Designing a nanobody against ribonuclease VapC

The target is ribonuclease VapC from an Actinomycetes bacterium, a member of a family of RNA-cleaving toxins. The site is mostly helical and mixes hydrophobic side chains with polar and acidic ones.

Target sequence: MTFVDTSALYALLDAGDENHERASAWFSGPARADGATLMTHNYVVVETAALVHRRIGAEGVQALLEDLIPVLDVAFVDEPLHRAAASAFLAGARRGLSLVDWASFELMRYRGILLAFAFDRDFERAGFSTVP

Starting nanobody: QVQLVESGGGLVQAGGSLRLSCAASGSTSDIYAMGWYRQAPGKQRDFLAVIVLFGRTNYADSVKGRFTISRDNAKNTAYLQMNSLKVEDTAVYYCAARTLDTREMSYWGQGTQVTVSS

In silico complex, binder last:
């Protein structure tokens, strides 16, 4: 099972992103092998939709919501997970990590997910491995 | 710019199968969706199937269950597997592609003839 971060979803949608080719190659090949499950949470979906809307526009948001998100399992952040993420965020606010990042880390720890599809070193600093 | 070249067309008996290929070259990282269309003499060009970068597919009702679109992103190639062919499938088959920022296909191949004999 692989957690999918905003940086990876954005890289897939924006052909001009410096990571686009690496993201696309991994997504089309290794991500599809062994019936691997890709998952994320709804805070990532909201964050990605906002970013894609600003930088790509409506066609990008349509592609995100209709074509890309449906190939993922989306966990909805419940109240306990939200509180854990908010508590961790407030305790570590100086690190420059977003509330979405903390929700991702708490979800991954709670579910025992070790691998993130991401282009952000913060996942490795939090003790996870990244792909590609 | 993207160039598309179809192959795999030809003559086949009714009930038979063919596999069409569409090789893309040029600025292939810009391709978001690839699709297949066909045009019989004197008729409008018909949509058959489309596949997006992330794997979602759509088919025309007339070919659902008989035709399968796929793509190999490493080869920048789309395929159309056509099974249980009928005489009414006789047409020129076109590959098409579009970028993310358009809703319509922007790039077209030259077409490949498929003829189904009874």
């Amino acid at each position: 099972m692989t957690f999918v971060d905003t940086s990876a979803l954005y890289a897939l949608l924006d052909a001009g992103d410096e990571n686009h080719e690496r993201a696309s190659a991994w997504f089309s090949g290794p991500a599809r092998a062994d019936g691997a499950t890709l998952m994320t949470h709804n805070y990532v979906v909201v964050e990605t939709a906002a970013l894609v809307h600003r930088r790509i526009g409506a066609e990008g948001v349509q592609a995100l919501l209709e074509d890309l998100i449906p190939v993922l399992d989306v966990a909805f952040v419940d109240e306990p997970l939200h509180r854990a993420a908010a508590s961790a965020f407030l305790a570590g606010a100086r690190r420059g990590l977003s509330l979405v990042d903390w929700a991702s880390f708490e979800l991954m720890r709670y579910r025992g997910i070790l691998l993130a599809f991401a282009f952000d070193r913060d996942f490795e600093r939090a003790g996870f491995s990244t792909v590609p | 710019q993207v160039q598309l070249v179809e192959s795999g067309g030809g003559l086949v008996q009714a009930g038979g199968s063919l596999r069409l290929s569409c090789a893309a070259s040029g600025s292939t990282s810009d391709i978001y969706a690839m699709g297949w269309y066909r045009q019989a003499p004197g008729k409008q060009r018909d949509f058959l199937a489309v596949i997006v970068l992330f794997g979602r597919t759509n088919y025309a009702d007339s070919v659902k269950g008989r035709f399968t679109i796929s793509r190999d992103n490493a080869k920048n190639t789309a395929y159309l597997q056509m099974n249980s062919l009928k005489v009414e499938d006789t047409a020129v088959y076109y590959c098409a592609a579009r970028t993310l920022d358009t809703r319509e296909m922007s790039y077209w191949g030259q077409g490949t003839q498929v003829t189904v004999s009874s």

All structures and binding effects described here are computed, and none is measured. Residues are numbered sequentially along each chain, not by an antibody scheme. Every replacement is in the nanobody and is made on the baseline, the best design so far.

1. What happens when the starting nanobody takes Phe54Met and Arg56Tyr in its CDR2 loop and Asp101Ser in CDR3? Result: predicted affinity decreases sharply. In the baseline, Phe54 nestles among target Leu12, Leu13, Phe27, Asp67 and Leu68, Arg56 forms a salt bridge with target Asp67, and Asp101 only grazes target Glu59. The new design cannot be placed reliably on the target. Losing the ring and the positive charge is a plausible cause, though their effects cannot be separated.

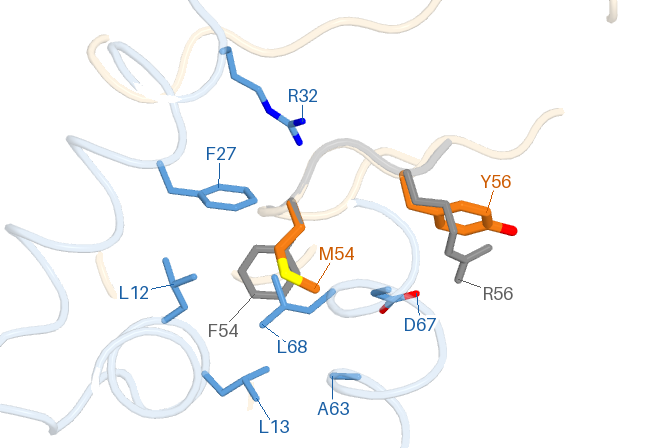
Phe54Met and Arg56Tyr overlaid on the baseline near target Leu12, Leu13, Phe27 and Asp67, with old side chains gray, new ones orange and target residues blue. The close-ups each come from a single predicted structure, whose polar contacts are dashed; the text follows the consensus of the predictions, so the two can differ.

2. How does Tyr32Ile in CDR1 fare alone? Result: there is a large decrease in predicted affinity. Tyr32 lies against target Ala63 and Asp67 and hydrogen-bonds to the latter. No dependable complex emerges with isoleucine, which is shorter and has no hydroxyl to offer the aspartate.

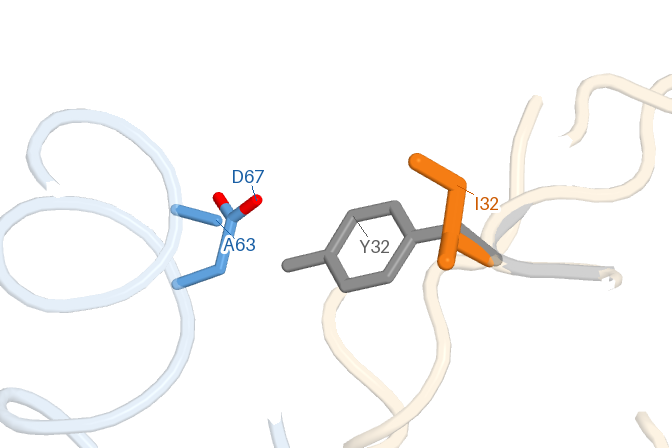
Tyr32Ile overlaid on the baseline beside target Ala63 and Asp67.

3. What about Tyr32Asp with Leu100Gly in CDR3? Result: predicted affinity decreases greatly. The new contacts are uncertain, but aspartate would put a negative charge near target Asp67, and glycine removes the side chain that rests on target Leu13 and Ile56. Either could account for the loss.

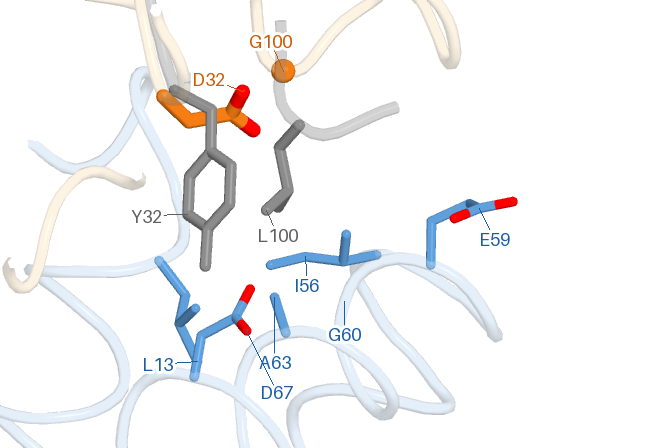
Tyr32Asp and Leu100Gly overlaid on the baseline near target Leu13, Ile56, Ala63 and Asp67.

4. What do Phe54Leu and Arg56Ile do together? Result: they strongly decrease predicted affinity. No clear binding arrangement is found. Both new residues are hydrophobic, but leucine may fill the space by target Phe27 and Leu68 less well than a ring, and isoleucine cannot form the salt bridge with target Asp67.

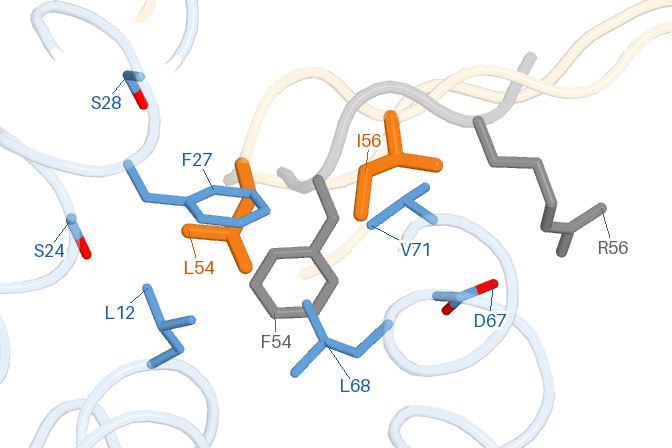
Phe54Leu and Arg56Ile with target Leu12, Phe27, Asp67 and Leu68.

5. How does the design respond to Asn58Glu in CDR2 and Asp101Leu in CDR3? Result: predicted affinity increases, and this becomes the baseline. Position 58 makes no lasting target contact in either form. Leu101 brushes target Ile56 and Glu59, where aspartate grazed only Glu59, while Arg56 loses a hydrogen bond to the backbone of target Glu66. Removing an acid beside an acid may help, but such light contacts do not settle the cause.

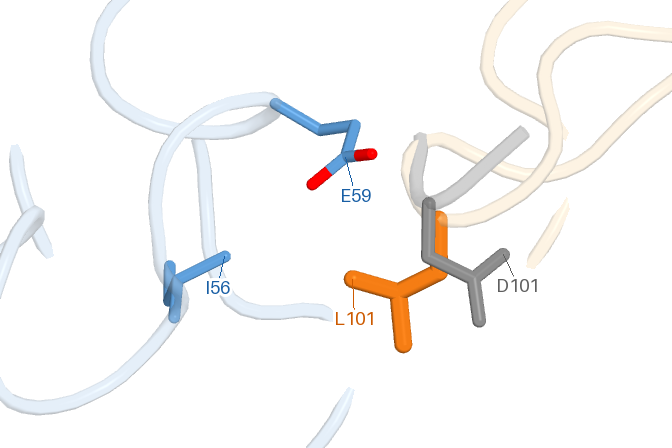
Asp101Leu beside target Ile56 and Glu59.

6. What follows from Val52Thr and Leu53Arg in CDR2? Result: predicted affinity is about unchanged, and the baseline stays. Threonine, similar in shape to valine, still sits against target Asp67. Arg53 trades leucine's faint contact with target Leu12 and Ser24 for a hydrogen bond to the Leu12 backbone, while the nanobody's framework Asn73 stops resting on target Ser28. Gains and losses may cancel.

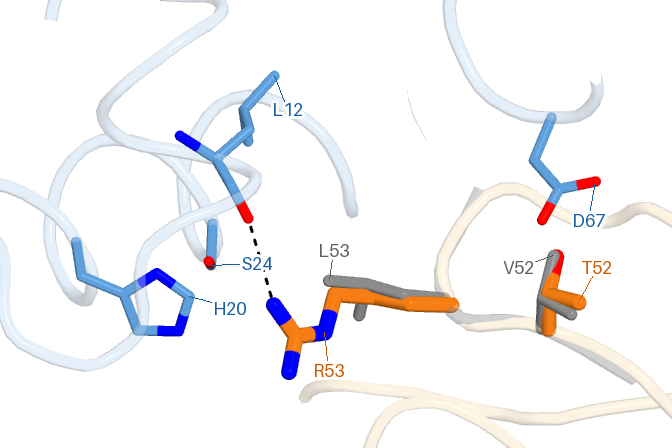
Val52Thr and Leu53Arg with target Leu12, His20, Ser24 and Asp67.

7. What if Ser29Arg in CDR1 comes with Val52Ile and Leu101Trp? Result: a steep decrease in predicted affinity follows. Baseline Ser29 touches target Glu21 and hydrogen-bonds through its backbone to target His20. All three replacements add bulk, including next to target Asp67 and Ile56, so crowding is possible, but there is no reliable structure to show it.

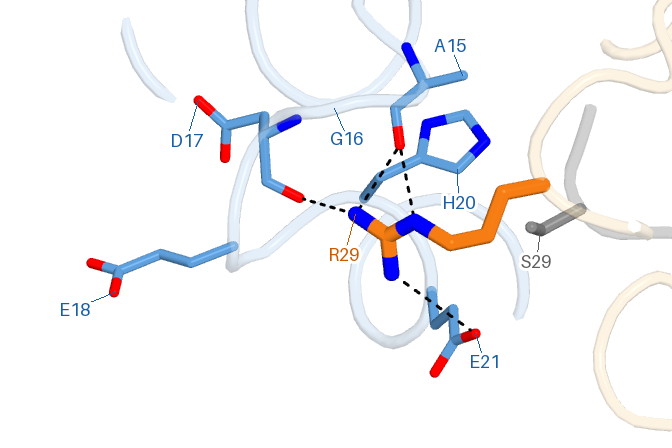
Ser29Arg near target Asp17, Glu18, His20 and Glu21.

8. Where do Leu53Phe, the reversion Glu58Asn and Thr99Asn in CDR3 lead? Result: predicted affinity increases greatly, and all three enter the baseline. Where leucine only skimmed the surface, Phe53 packs against target Ser24 and Phe27, although the nanobody's Asn73 loses its packing with target Ser28. Positions 58 and 99 have no persistent target contact before or after. The broad aromatic ring is therefore the likeliest contributor, though this design does not isolate it.

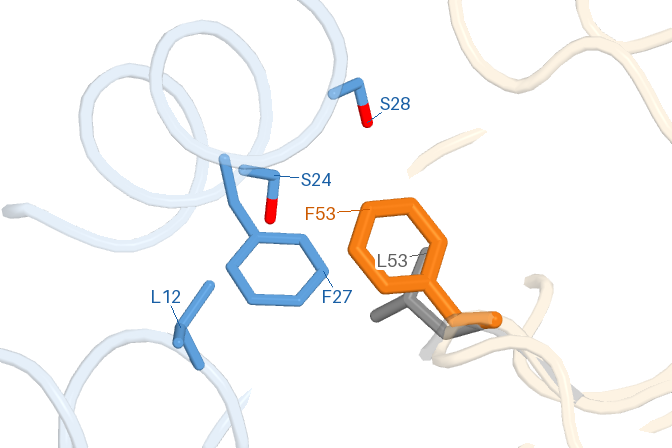
Leu53Phe with target Leu12, Ser24, Phe27 and Ser28.

9. What is the effect of Phe54Leu with Leu101His? Result: predicted affinity decreases heavily. The complex cannot be modelled with confidence, even though Arg56 is kept this time. Leu101 has only marginal contact with target Ile56 and Glu59, so suspicion falls mainly on taking the Phe54 ring out of its hydrophobic patch.

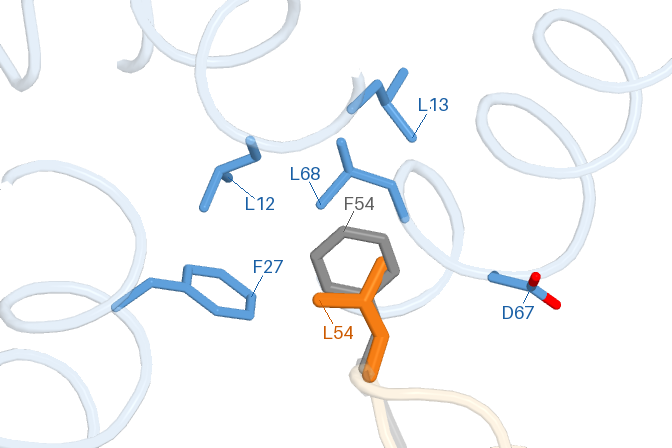
Phe54Leu among target Leu12, Leu13, Phe27, Asp67 and Leu68.

10. What does Ser29Leu do alone? Result: it increases predicted affinity and is carried forward. The backbone hydrogen bond to target His20 remains, and leucine adds packing against His20 and Glu21 that serine lacks in the current baseline. Polar residues have carbon-rich surfaces too, and covering them probably explains the gain.

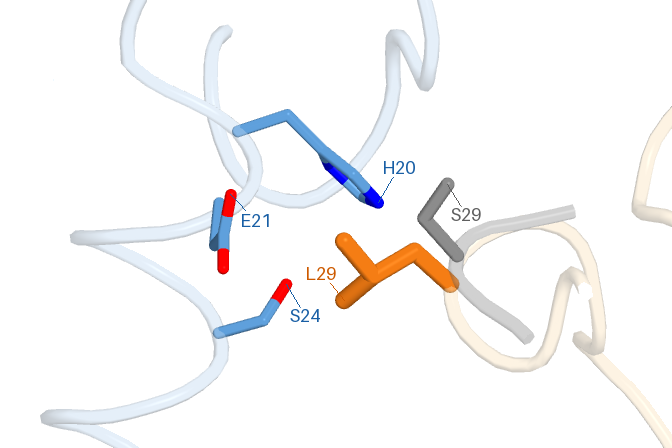
Ser29Leu beside target His20, Glu21 and Ser24.

11. How do Tyr32Phe, Phe53Trp and Leu100Ile fare together? Result: the decrease in predicted affinity is large. Phe32 lacks the hydroxyl that bonds to target Asp67, Trp53 needs more room by target Ser24 and Phe27, and Ile100 reshapes a side chain that now lies against target Leu13, Glu59 and Ala63. With no trustworthy placement, none of these conservative replacements can be singled out.

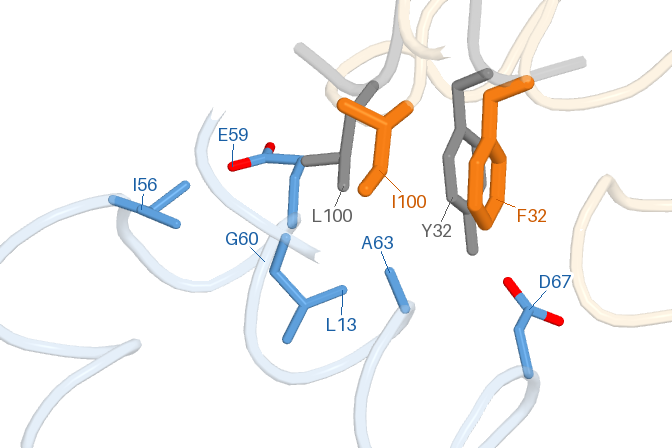
Tyr32Phe and Leu100Ile with target Leu13, Glu59, Ala63 and Asp67.

12. What comes of Phe54Asn with Arg103Asn in CDR3? Result: predicted affinity decreases sharply. Arg103 touches target Glu59 in the starting design but has no stable contact in this baseline. The new arrangement is unresolved, but a small polar amide at position 54 seems poorly suited to target Leu13, Phe27 and Leu68.

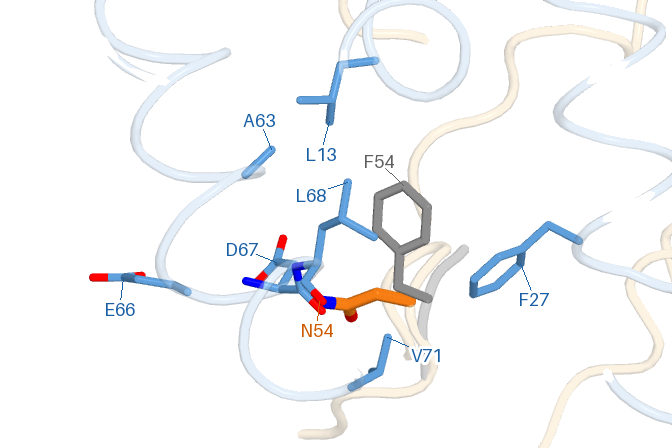
Phe54Asn overlaid on the baseline near target Leu13, Phe27, Asp67 and Leu68.

13. What happens with Phe53Gly alone? Result: predicted affinity decreases greatly. Packing against target Ser24 and Phe27 disappears. Hydrogen bonds form from the nanobody's Phe54 backbone to target Arg32 and from its Asn73 to target Ser28, but they do not compensate. This supports a role for the ring, although glycine may also loosen the loop.

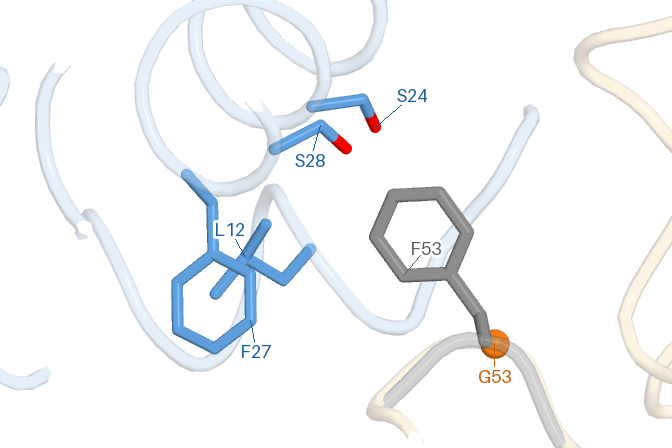
Phe53Gly with target Leu12, Ser24, Phe27 and Ser28.

14. How does Arg103Ile affect the design? Result: it brings a large decrease in predicted affinity. Neither side chain holds a steady contact with the target, so local contacts do not explain this. Elsewhere, the nanobody's Leu29 loses its hydrogen bond to target His20 and its packing with Glu21, which suggests an indirect shift in how the binder sits.

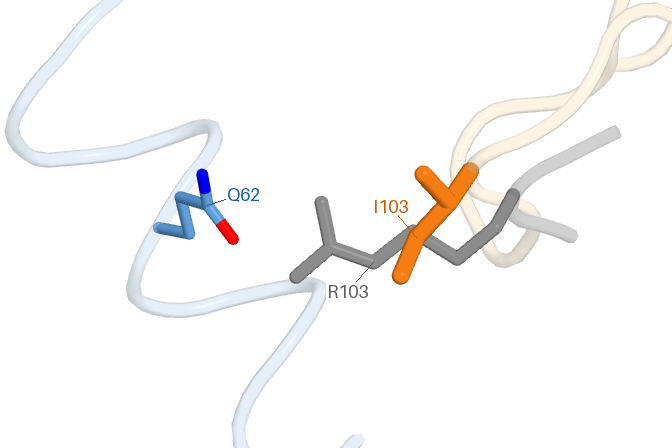
Arg103Ile with target Gln62.

15. And what of Arg56Ser? Result: predicted affinity decreases steeply. Serine still touches target Asp67, but the salt bridge is gone. Contact alone appears insufficient here, and arginine's long, positively charged side chain is probably what counts.

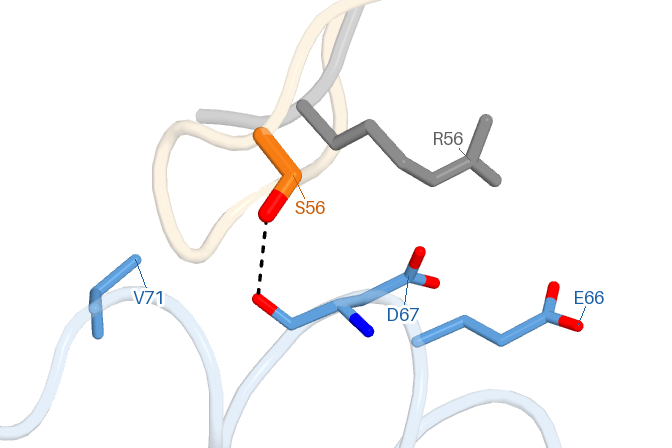
Arg56Ser near target Glu66, Asp67 and Val71.

16. What does pairing Tyr32Asn with Val52Thr do? Result: predicted affinity shows a large decrease. Both original residues lean on target Asp67, and the new design finds no well-defined position. Since Thr52 is tolerated in design 6, albeit with a different partner, Asn32 is the likelier cause: it can hydrogen-bond but lacks tyrosine's reach and ring.

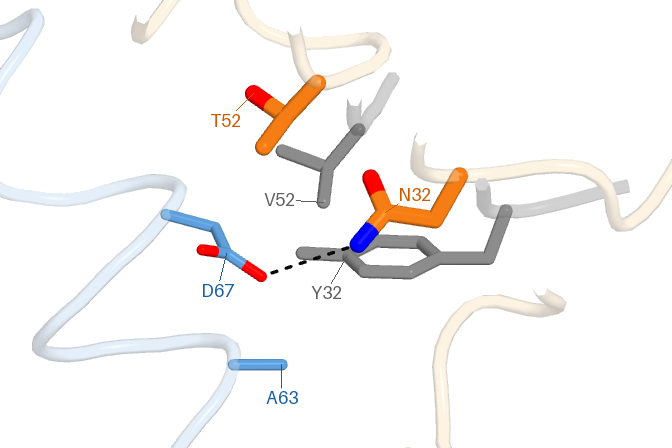
Tyr32Asn and Val52Thr beside target Ala63 and Asp67.

17. How does Phe54Leu fare with Arg56Gly? Result: the pair strongly decreases predicted affinity. The new contacts cannot be established. As in design 4, the probable cause is the combined loss of the ring beside target Phe27 and the charge paired with target Asp67.

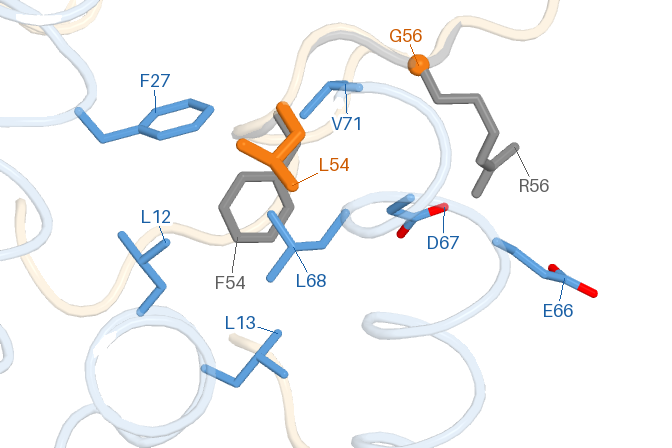
Phe54Leu and Arg56Gly overlaid on the baseline near target Leu13, Phe27, Asp67 and Leu68.

The best design overall is design 10, with a confidently modelled interface and far higher predicted affinity than the start. It carries Ser29Leu, Leu53Phe, Thr99Asn and Asp101Leu.

Final nanobody: QVQLVESGGGLVQAGGSLRLSCAASGSTLDIYAMGWYRQAPGKQRDFLAVIVFFGRTNYADSVKGRFTISRDNAKNTAYLQMNSLKVEDTAVYYCAARNLLTREMSYWGQGTQVTVSS

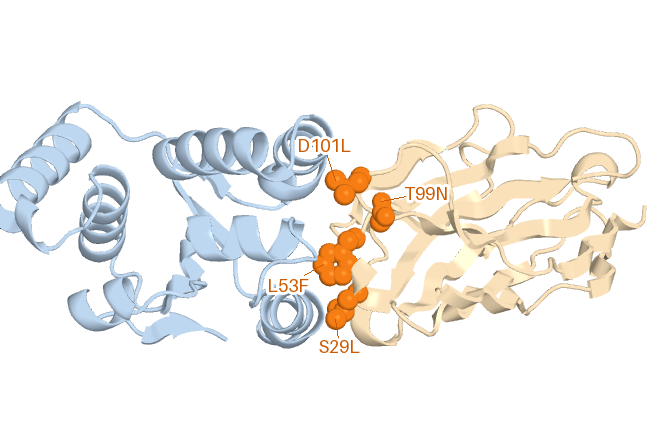
The final complex, with the target pale blue, the nanobody pale orange and side chains that differ from the start as orange spheres.

Against this target, the predictions favor neighboring phenylalanines at binder positions 53 and 54, covering target Ser24 and the hydrophobic patch of Leu12, Leu13, Phe27 and Leu68. They also favor surrounding target Asp67 with a hydrogen-bonding Tyr32, a positively charged Arg56 and a compact residue such as Val52. Leucines complete the interface, with binder Leu29 against target His20 and Glu21, and binder Leu100 against target Leu13, Glu59 and Ala63. The evidence for positions 52, 54 and 100, and for leucine over aspartate at 101, comes only from combined replacements.

The predictions disfavor stripping the ring from binder position 32, 53 or 54, or the charge from position 56. They also caution against assuming that a residue without target contacts is free to change, as Arg103Ile shows.